The target is a KOW domain-containing protein: MKNMAIANLKDGDDCKVIGGTHAGKCGKVRDINTSKTGHITITVVQENGDRFKTLGKNVVVIPQENP

The starting binder is a nanobody, numbered sequentially along its chain: QVQLVESGGGLVQPGGSLRLSCAASGFSMATDTNYILGWFRQAPGQGLEAVAAILLDDGSIYYADSVKGRFTISRDNSKNTLYLQMNSLRAEDTAVYYCAAIEQGSLNKLYYSYYWGQGTLVTVSS

Co-folded model of the target and the binder:
């Protein structure tokens, strides 16, 4: 059993969208911001160049190493 | 401290079914809504794939396109246990399946803490 902590969601991380209207999409994390209510927002940049904004809670970072 | 223990893997013929279980401790599925619970898998020589997930804050469920209609994620809060029902299994579903709990940090700063089970092997072969 492994525990792994990721301290911050970072610009350039590969992510998978698992919630919201864009669930199933993936891409690079860009434009990390905090909304006025304190929620993290990001832009996901897909391989084809398409971009969309989503909440940080809707994405997970793809681990680079096996668990 | 969060711990996850998977069970239910094994050898099954194509078209068969298996049910994976993931017993969780160190948090409450019923009340700790800052978690995402999920199943990931890793086939030989491949990276991790997110198979299915439940976002506990709103109950949203995600499935990978490759498993939609065949796999069902669920949970039993009274047992603090996550499940994956796998039906109509195919050879390409062969992988080590990992239960994961992903703790999300504060609203002002997004932290992910990943907790993984040991993995359970599913082999789909005749």
């Amino acid at each position: 059993m492994k525990n792994m902590a990721i301290a911050n969601l970072k610009d350039g991380d590969d992510c998978k969208v698992i919630g919201g209207t864009h669930a199933g999409k993936c891409g690079k994390v860009r434009d990390i911001n905090t909304s006025k209510t304190g929620h993290i927002t990001i832009t996901v940049v897909q391989e084809n160049g398409d971009r969309f904004k989503t909440l940080g809670k809707n994405v997970v970072v793809i681990p680079q190493e096996n668990p | 401290q969060v711990q996850l223990v998977e069970s239910g893997g094994g050898l099954v013929q194509p078209g068969g079914s298996l049910r994976l279980s993931c017993a969780a401790s160190g948090f409450s599925m019923a009340t700790d809504t800052n978690y995402i619970l999920g199943w990931f898998r890793q086939a030989p020589g491949q990276g991790l794939e997110a198979v299915a997930a439940i976002l506990l804050d709103d109950g949203s469920i995600y499935y990978a396109d490759s498993v939609k209609g065949r796999f069902t994620i669920s949970r039993d809060n009274s047992k603090n246990t996550l499940y994956l029902q796998m039906n109509s299994l195919r050879a390409e579903d062969t992988a080590v399946y990992y239960c994961a709990a992903i703790e999300q940090g504060s609203l002002n700063k997004l932290y992910y803490s990943y907790y993984w089970g040991q993995g359970t092997l599913v082999t789909v072969s005749s």

All structures and binding outcomes here are computed predictions, not measurements.

## Mutant 1: Tyr111 and Tyr114

The parent, meaning the best design so far, gets phenylalanine in place of Tyr111 and arginine in place of Tyr114, both in CDR3. Tyr111 rests against target Asn8, while Tyr114 touches target Pro63 and hydrogen-bonds to the Val61 backbone.

Against the parent, this mutant is predicted to bind more weakly. It has no reliable modelled placement, and the blame cannot be divided between the edits.

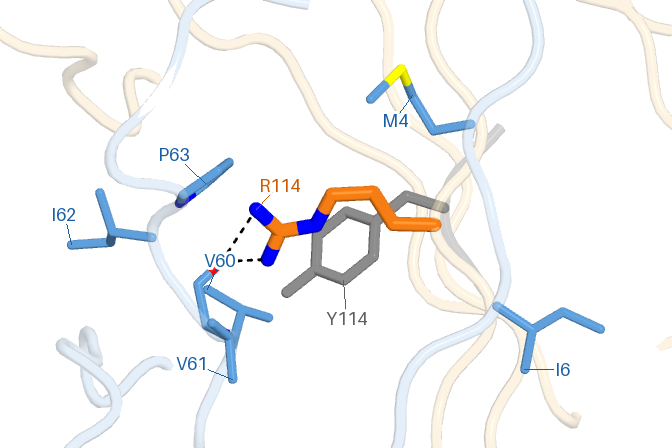
Arginine in place of Tyr114 near target Val61 and Pro63, with the old side chain gray, the new one orange and the target blue. Each close-up shows one of several predicted models, with close polar atoms joined by dashes; the description keeps to bonds found in a majority of the models.

## Mutant 2: Tyr111

Asparagine in place of Tyr111 removes the ring lying against target Asn8. With this edit applied, predicted binding is maintained, and the parent stays. Asn111 only grazes target Ile6, Ala7 and Asn8, so the ring probably contributes little.

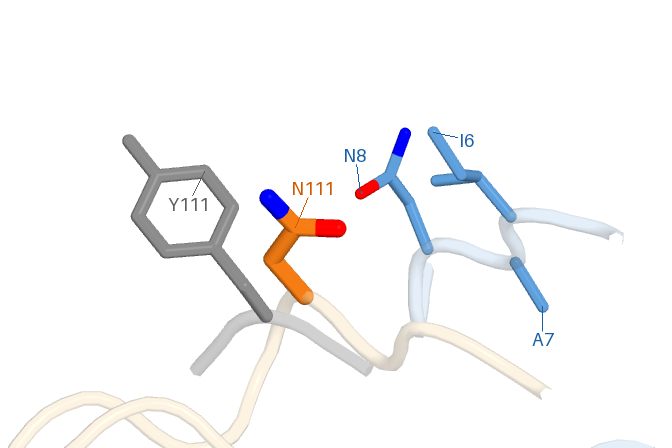
Asparagine in place of Tyr111, beside target Ile6, Ala7 and Asn8.

## Mutant 3: Gln104 and Tyr115

CDR3 takes leucine in place of Gln104 and phenylalanine in place of Tyr115. Gln104 lies against target Lys57 and hydrogen-bonds to its backbone, and Tyr115 touches target Asn3.

For this mutant, computed affinity holds steady, and neither edit is kept. Leu104 still touches Lys57 but cannot make the side-chain hydrogen bond. Phe115 meets target Met4, and binder Trp116 gains a backbone bond with target Asn3. Gains and losses may cancel.

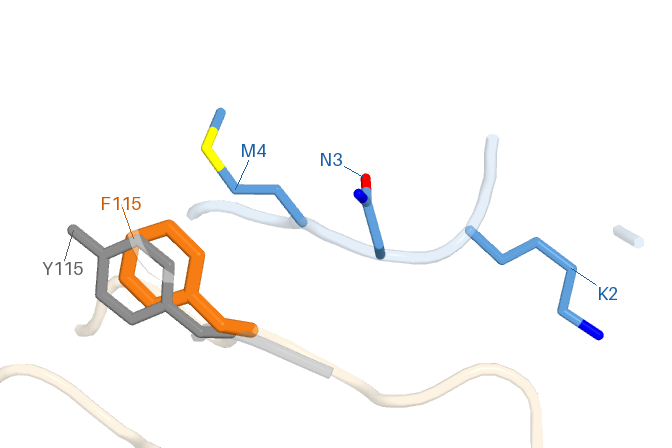
Phenylalanine in place of Tyr115, with target Lys2, Asn3 and Met4.

## Mutant 4: Tyr112

Alanine in place of Tyr112 trims a CDR3 side chain that contacts target Val60 and hydrogen-bonds to the backbone of Gly56 and Val59. The predicted consequence is preserved binding, with no change of parent. Ala112 makes a backbone-to-backbone hydrogen bond with target Ala7, which may offset the lost contacts.

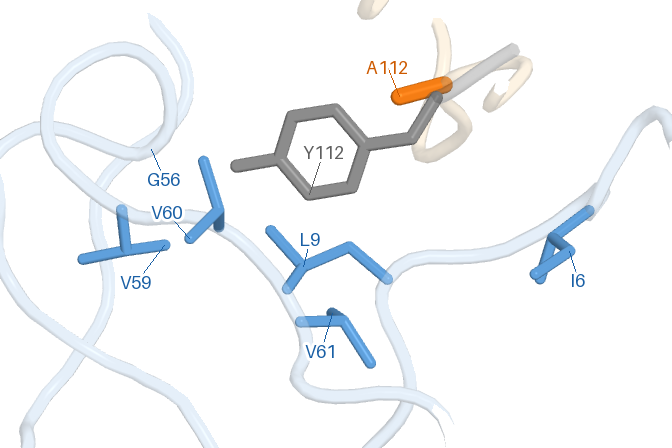
Alanine in place of Tyr112, near target Gly56, Val59 and Val60.

## Mutant 5: Gly105

Alanine goes in place of Gly105, a CDR3 residue with no lasting target contact. Binding after the edit is tentatively predicted to be unchanged, so the parent stands. The added methyl group finds no steady partner either.

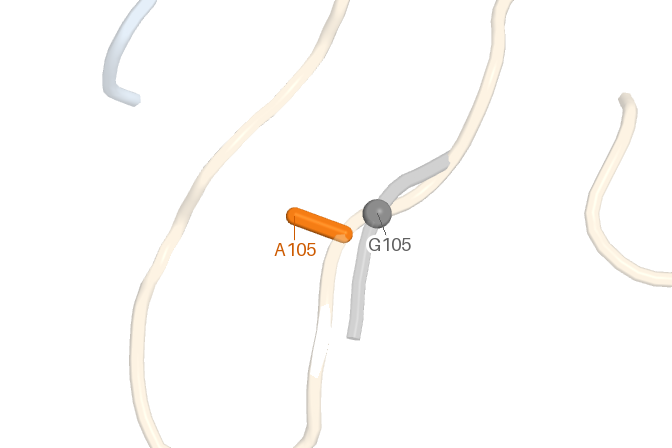
Alanine in place of Gly105, with no target residue near enough to draw.

## Mutant 6: Leu107

Histidine in place of Leu107 changes a CDR3 residue that leans on target Gly38. In predicted binding, the mutant ranks alongside the parent and is not kept. His107 has no persistent contact, suggesting that touching Gly38 is dispensable.

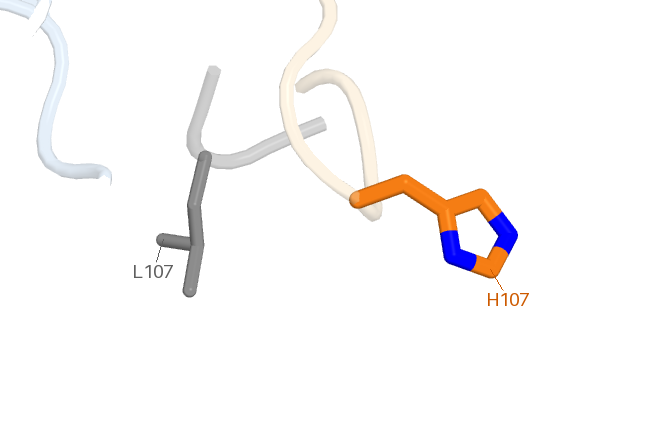
Histidine in place of Leu107, with the old binder laid onto the new pose and no target residue in drawing range.

## Mutant 7: Tyr112

Phenylalanine in place of Tyr112 keeps the ring that meets target Val60 but removes the hydroxyl available to the Gly56 and Val59 backbone. Mutant and parent are predicted to bind the same, and the parent stays. Phe112 touches target Leu9 and pairs with Ala7 through its backbone. As with alanine, the hydroxyl seems unnecessary in this background.

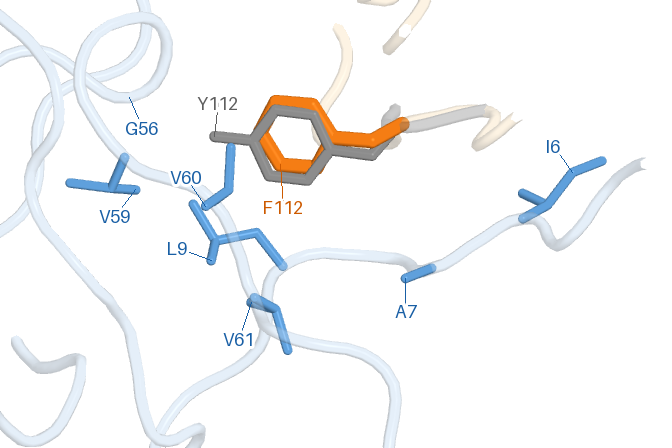
Phenylalanine in place of Tyr112, among target Ala7, Leu9, Val59 and Val60.

## Mutant 8: Tyr62

In CDR2, isoleucine goes in place of Tyr62, which lies across target Lys16 and Ile18 and hydrogen-bonds to Lys16. With this edit applied, expected binding is reduced, and the mutant is dropped. No dependable pose emerges, but a short, branched side chain plausibly cannot cover the same surface as a flat ring.

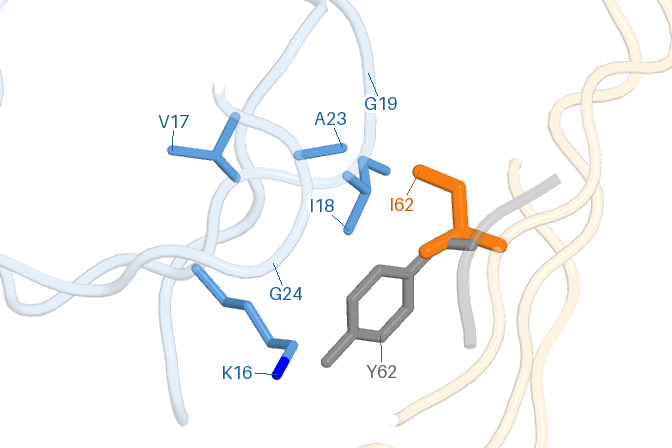
Isoleucine in place of Tyr62, near target Lys16, Ile18 and Gly24.

## Mutant 9: Leu107

Asparagine in place of Leu107 puts a small amide where leucine meets target Gly38. Modelled affinity holds steady, and the edit is not carried forward. Like histidine, asparagine makes no stable contact, so this position appears tolerant.

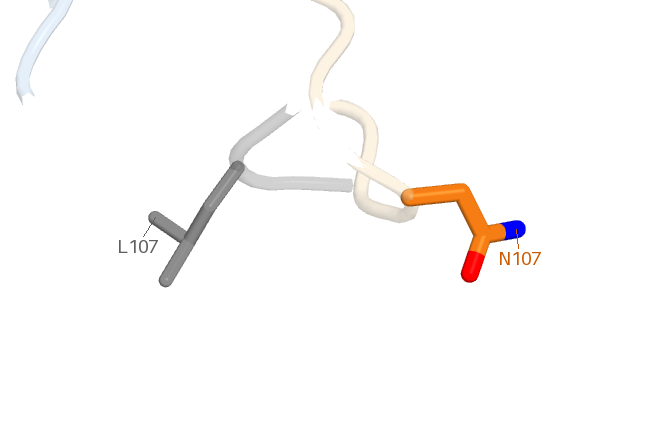
Asparagine in place of Leu107, with the old binder laid onto the new pose and no target residue close enough to show.

## Mutant 10: Lys109 and Tyr111

CDR3 receives proline in place of Lys109 and aspartate in place of Tyr111. Lys109 only brushes target Asn8 and Ile40, and Tyr111 rests on Asn8. The predicted consequence is strengthened binding, and this mutant becomes the parent.

Pro109 nestles against target Ile40, Gly56 and Lys57, while Asp111 hydrogen-bonds to Asn8. Between them, binder Leu110 now reaches target Ile32. Proline may stiffen the loop while adding nonpolar contact, and a carboxylate suits an amide partner, but neither edit is tested alone.

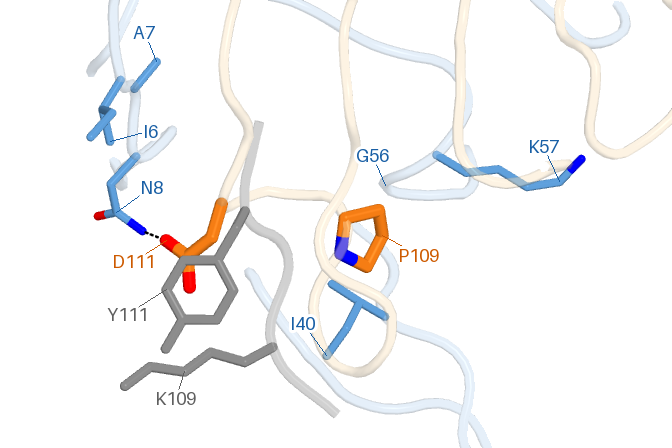
Proline in place of Lys109 and aspartate in place of Tyr111, with target Asn8, Ile40, Gly56 and Lys57.

## Mutant 11: Tyr62

Arginine goes in place of Tyr62, which in this parent touches target Gly24 as well as Lys16 and Ile18. Binding after the edit is tentatively predicted to be greatly reduced, so tyrosine stays.

The mutant cannot be placed reliably. A positive charge near Lys16 may be unwelcome, though isoleucine's decline suggests that losing the tyrosine is costly in itself.

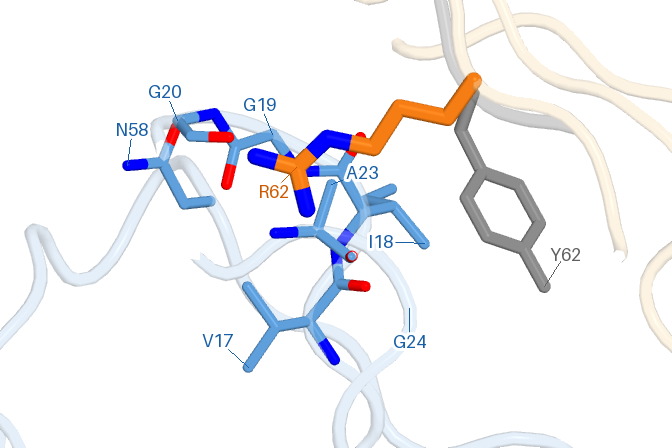
Arginine in place of Tyr62, laid onto the earlier design's pose near target Ile18, Gly19 and Gly24.

## Mutant 12: Tyr112

Isoleucine goes in place of Tyr112, which now contacts target Ala7 and Val60 and hydrogen-bonds to the backbone of Ala7 and Val61. The mutant ranks below the parent in predicted binding and is set aside.

Ile112 touches only target Leu9, and the hydrogen bonds are gone. Since alanine and phenylalanine both allow the Ala7 pairing in the earlier parent, branching next to the backbone may be the trouble.

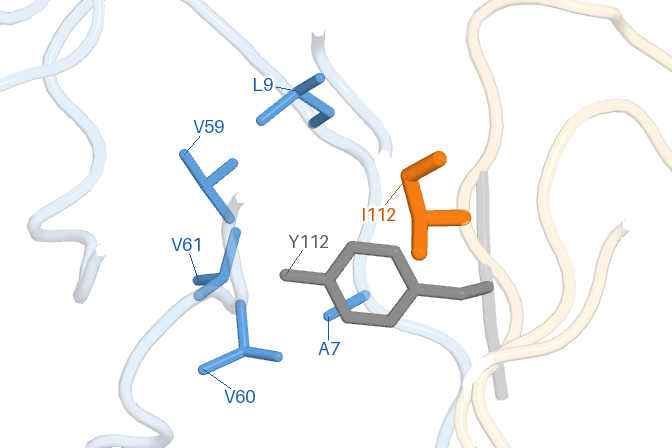
Isoleucine in place of Tyr112, with target Ala7, Leu9, Val60 and Val61.

## Mutant 13: Ser113

Valine in place of Ser113 alters a CDR3 residue that just skims target Ala5 and Ile6. Versus the parent, this mutant is predicted to bind tighter, and it takes over as parent.

Val113 sits against target Met4, and binder Tyr112 gains contact with target Leu9. A small hydrophobic group suits methionine, and valine's preference for an extended backbone may help it lie along this target strand.

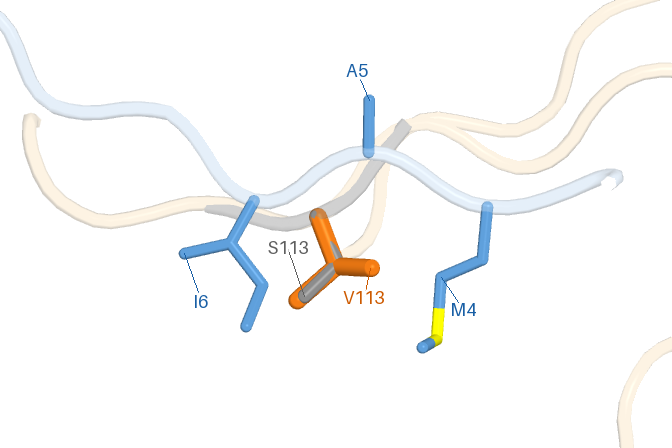
Valine in place of Ser113, beside target Met4, Ala5 and Ile6.

## Mutant 14: Leu55

In CDR2, glutamine goes in place of Leu55, which covers target Ile18 and Gly19. With this edit applied, predicted binding is reduced, and leucine stays. Gln55 hydrogen-bonds to target Asn58 and the Lys57 backbone, but these bonds apparently do not repay the lost hydrophobic contact.

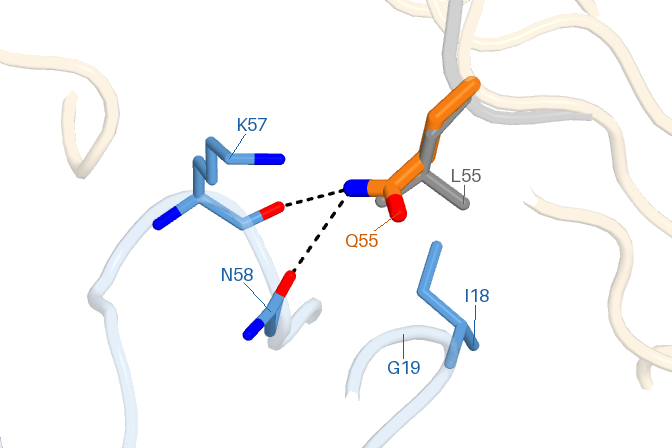
Glutamine in place of Leu55, with target Ile18, Gly19, Lys57 and Asn58.

## Mutant 15: Gln104

Leucine in place of Gln104 now comes alone, removing the amide that hydrogen-bonds to the backbone of target Lys57. Computed affinity declines sharply, and the edit is dropped.

Leu104 hardly reaches Lys57. Binder Pro109 loses target Gly56 and Lys57, and binder Leu110 loses target Ile32. The same edit shows no net cost in mutant 3, so either the loop now depends more on this anchor or Phe115 compensates there.

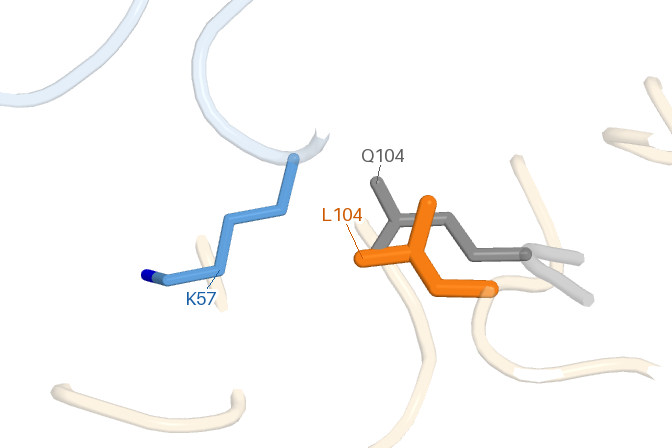
Leucine in place of Gln104, next to target Lys57.

## Mutant 16: Leu110

Serine goes in place of Leu110, a CDR3 residue that sits among target Leu9, Ile32, Ile40 and Gly56 and pairs with the Leu9 backbone. The predicted consequence is severely weakened binding, so the parent stands. There is no trustworthy pose to inspect, but serine is probably too small and polar for this hydrophobic patch.

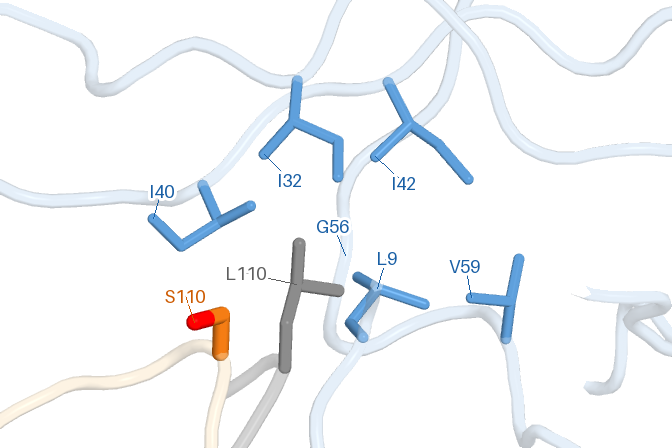
Serine in place of Leu110, among target Leu9, Ile32, Ile40 and Ile42.

## Mutant 17: Leu55

Isoleucine in place of Leu55 moves the branch point of the side chain covering target Ile18 and Gly19. The tentative prediction is reduced binding, and the edit is not kept. Ile55 holds Ile18 but, like glutamine, loses Gly19. Shape seems to matter here as well as hydrophobicity.

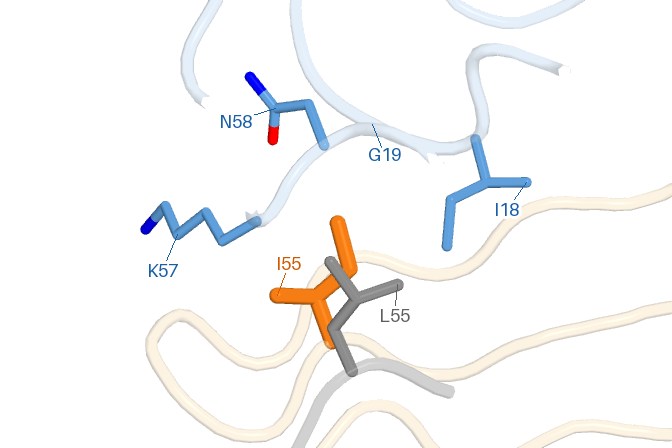
Isoleucine in place of Leu55, near target Ile18 and Gly19.

## Mutant 18: Val113

Tyrosine in place of Val113 puts a ring where valine meets target Met4. The mutant is expected to rank below the parent as a binder, so valine stays.

Tyr113 contacts target Ile6 instead. Binder Gln104 loses its hydrogen bond to target Lys57, and binder Pro109 comes away from Gly56 and Lys57, suggesting that the extra bulk shifts the loop.

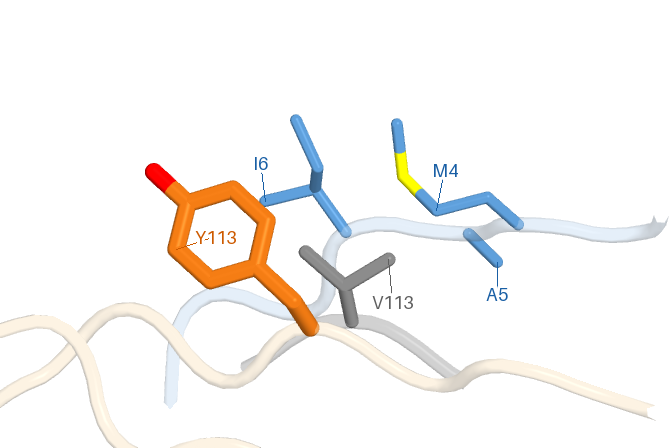
Tyrosine in place of Val113, beside target Met4, Ala5 and Ile6.

## Mutant 19: Tyr112

Glutamine goes in place of Tyr112, which here touches target Ala7, Leu9, Val60 and Val61 and hydrogen-bonds to the Ala7 and Val61 backbone. Against the parent, this mutant is predicted to bind far tighter, and the edit is kept.

Gln112 retains the Ala7 pairing and hydrogen-bonds to the backbone of target Val59. Binder Ile102 regains target Val60, and binder Tyr114 shifts its packing from target Pro63 to Val61. A slim, flexible amide may satisfy the target backbone while letting its neighbors settle. The Val59 bond alone is an unlikely explanation, since the starting tyrosine also makes one and is replaceable.

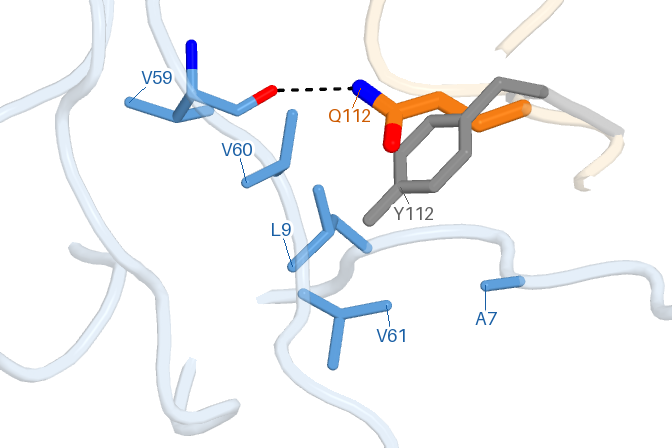
Glutamine in place of Tyr112, with target Ala7, Val59, Val60 and Val61.

## What this target wants

The best design overall is mutant 19: QVQLVESGGGLVQPGGSLRLSCAASGFSMATDTNYILGWFRQAPGQGLEAVAAILLDDGSIYYADSVKGRFTISRDNSKNTLYLQMNSLRAEDTAVYYCAAIEQGSLNPLDQVYYWGQGTLVTVSS

It carries Pro109, Asp111, Gln112 and Val113, has a confidently modelled interface, and is predicted to bind far better than the start.

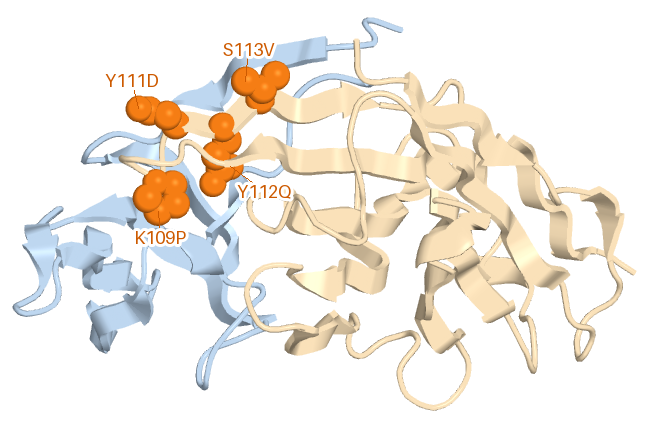
The whole final complex, with the target pale blue, the binder pale orange and side chains that differ from the start as orange spheres.

The predictions favor a binder whose backbone at 110, 112, 114 and 116 pairs with target Leu9, Ala7, Ala5 and Asn3. Along that stretch, they favor leucine at 110 for the hydrophobic patch, glutamine at 112 for the Val59 backbone and a compact valine at 113 for Met4. Pro109 and Asp111 are supported as a pair, and the resulting loop appears to need Gln104 bonded to target Lys57.

In CDR2, they favor Leu55 and aromatic Tyr62 around target Ile18. Binder Asp57 and Asp58 form modelled salt bridges with target Lys57, though no mutant tests them. Binder positions 105 and 107 tolerate the edits tried but gain nothing.

The predictions argue against serine at 110, isoleucine or arginine at 62, glutamine or isoleucine at 55, isoleucine at 112, a bulky ring at 113, leucine at 104 in the revised loop, and Phe111 combined with Arg114.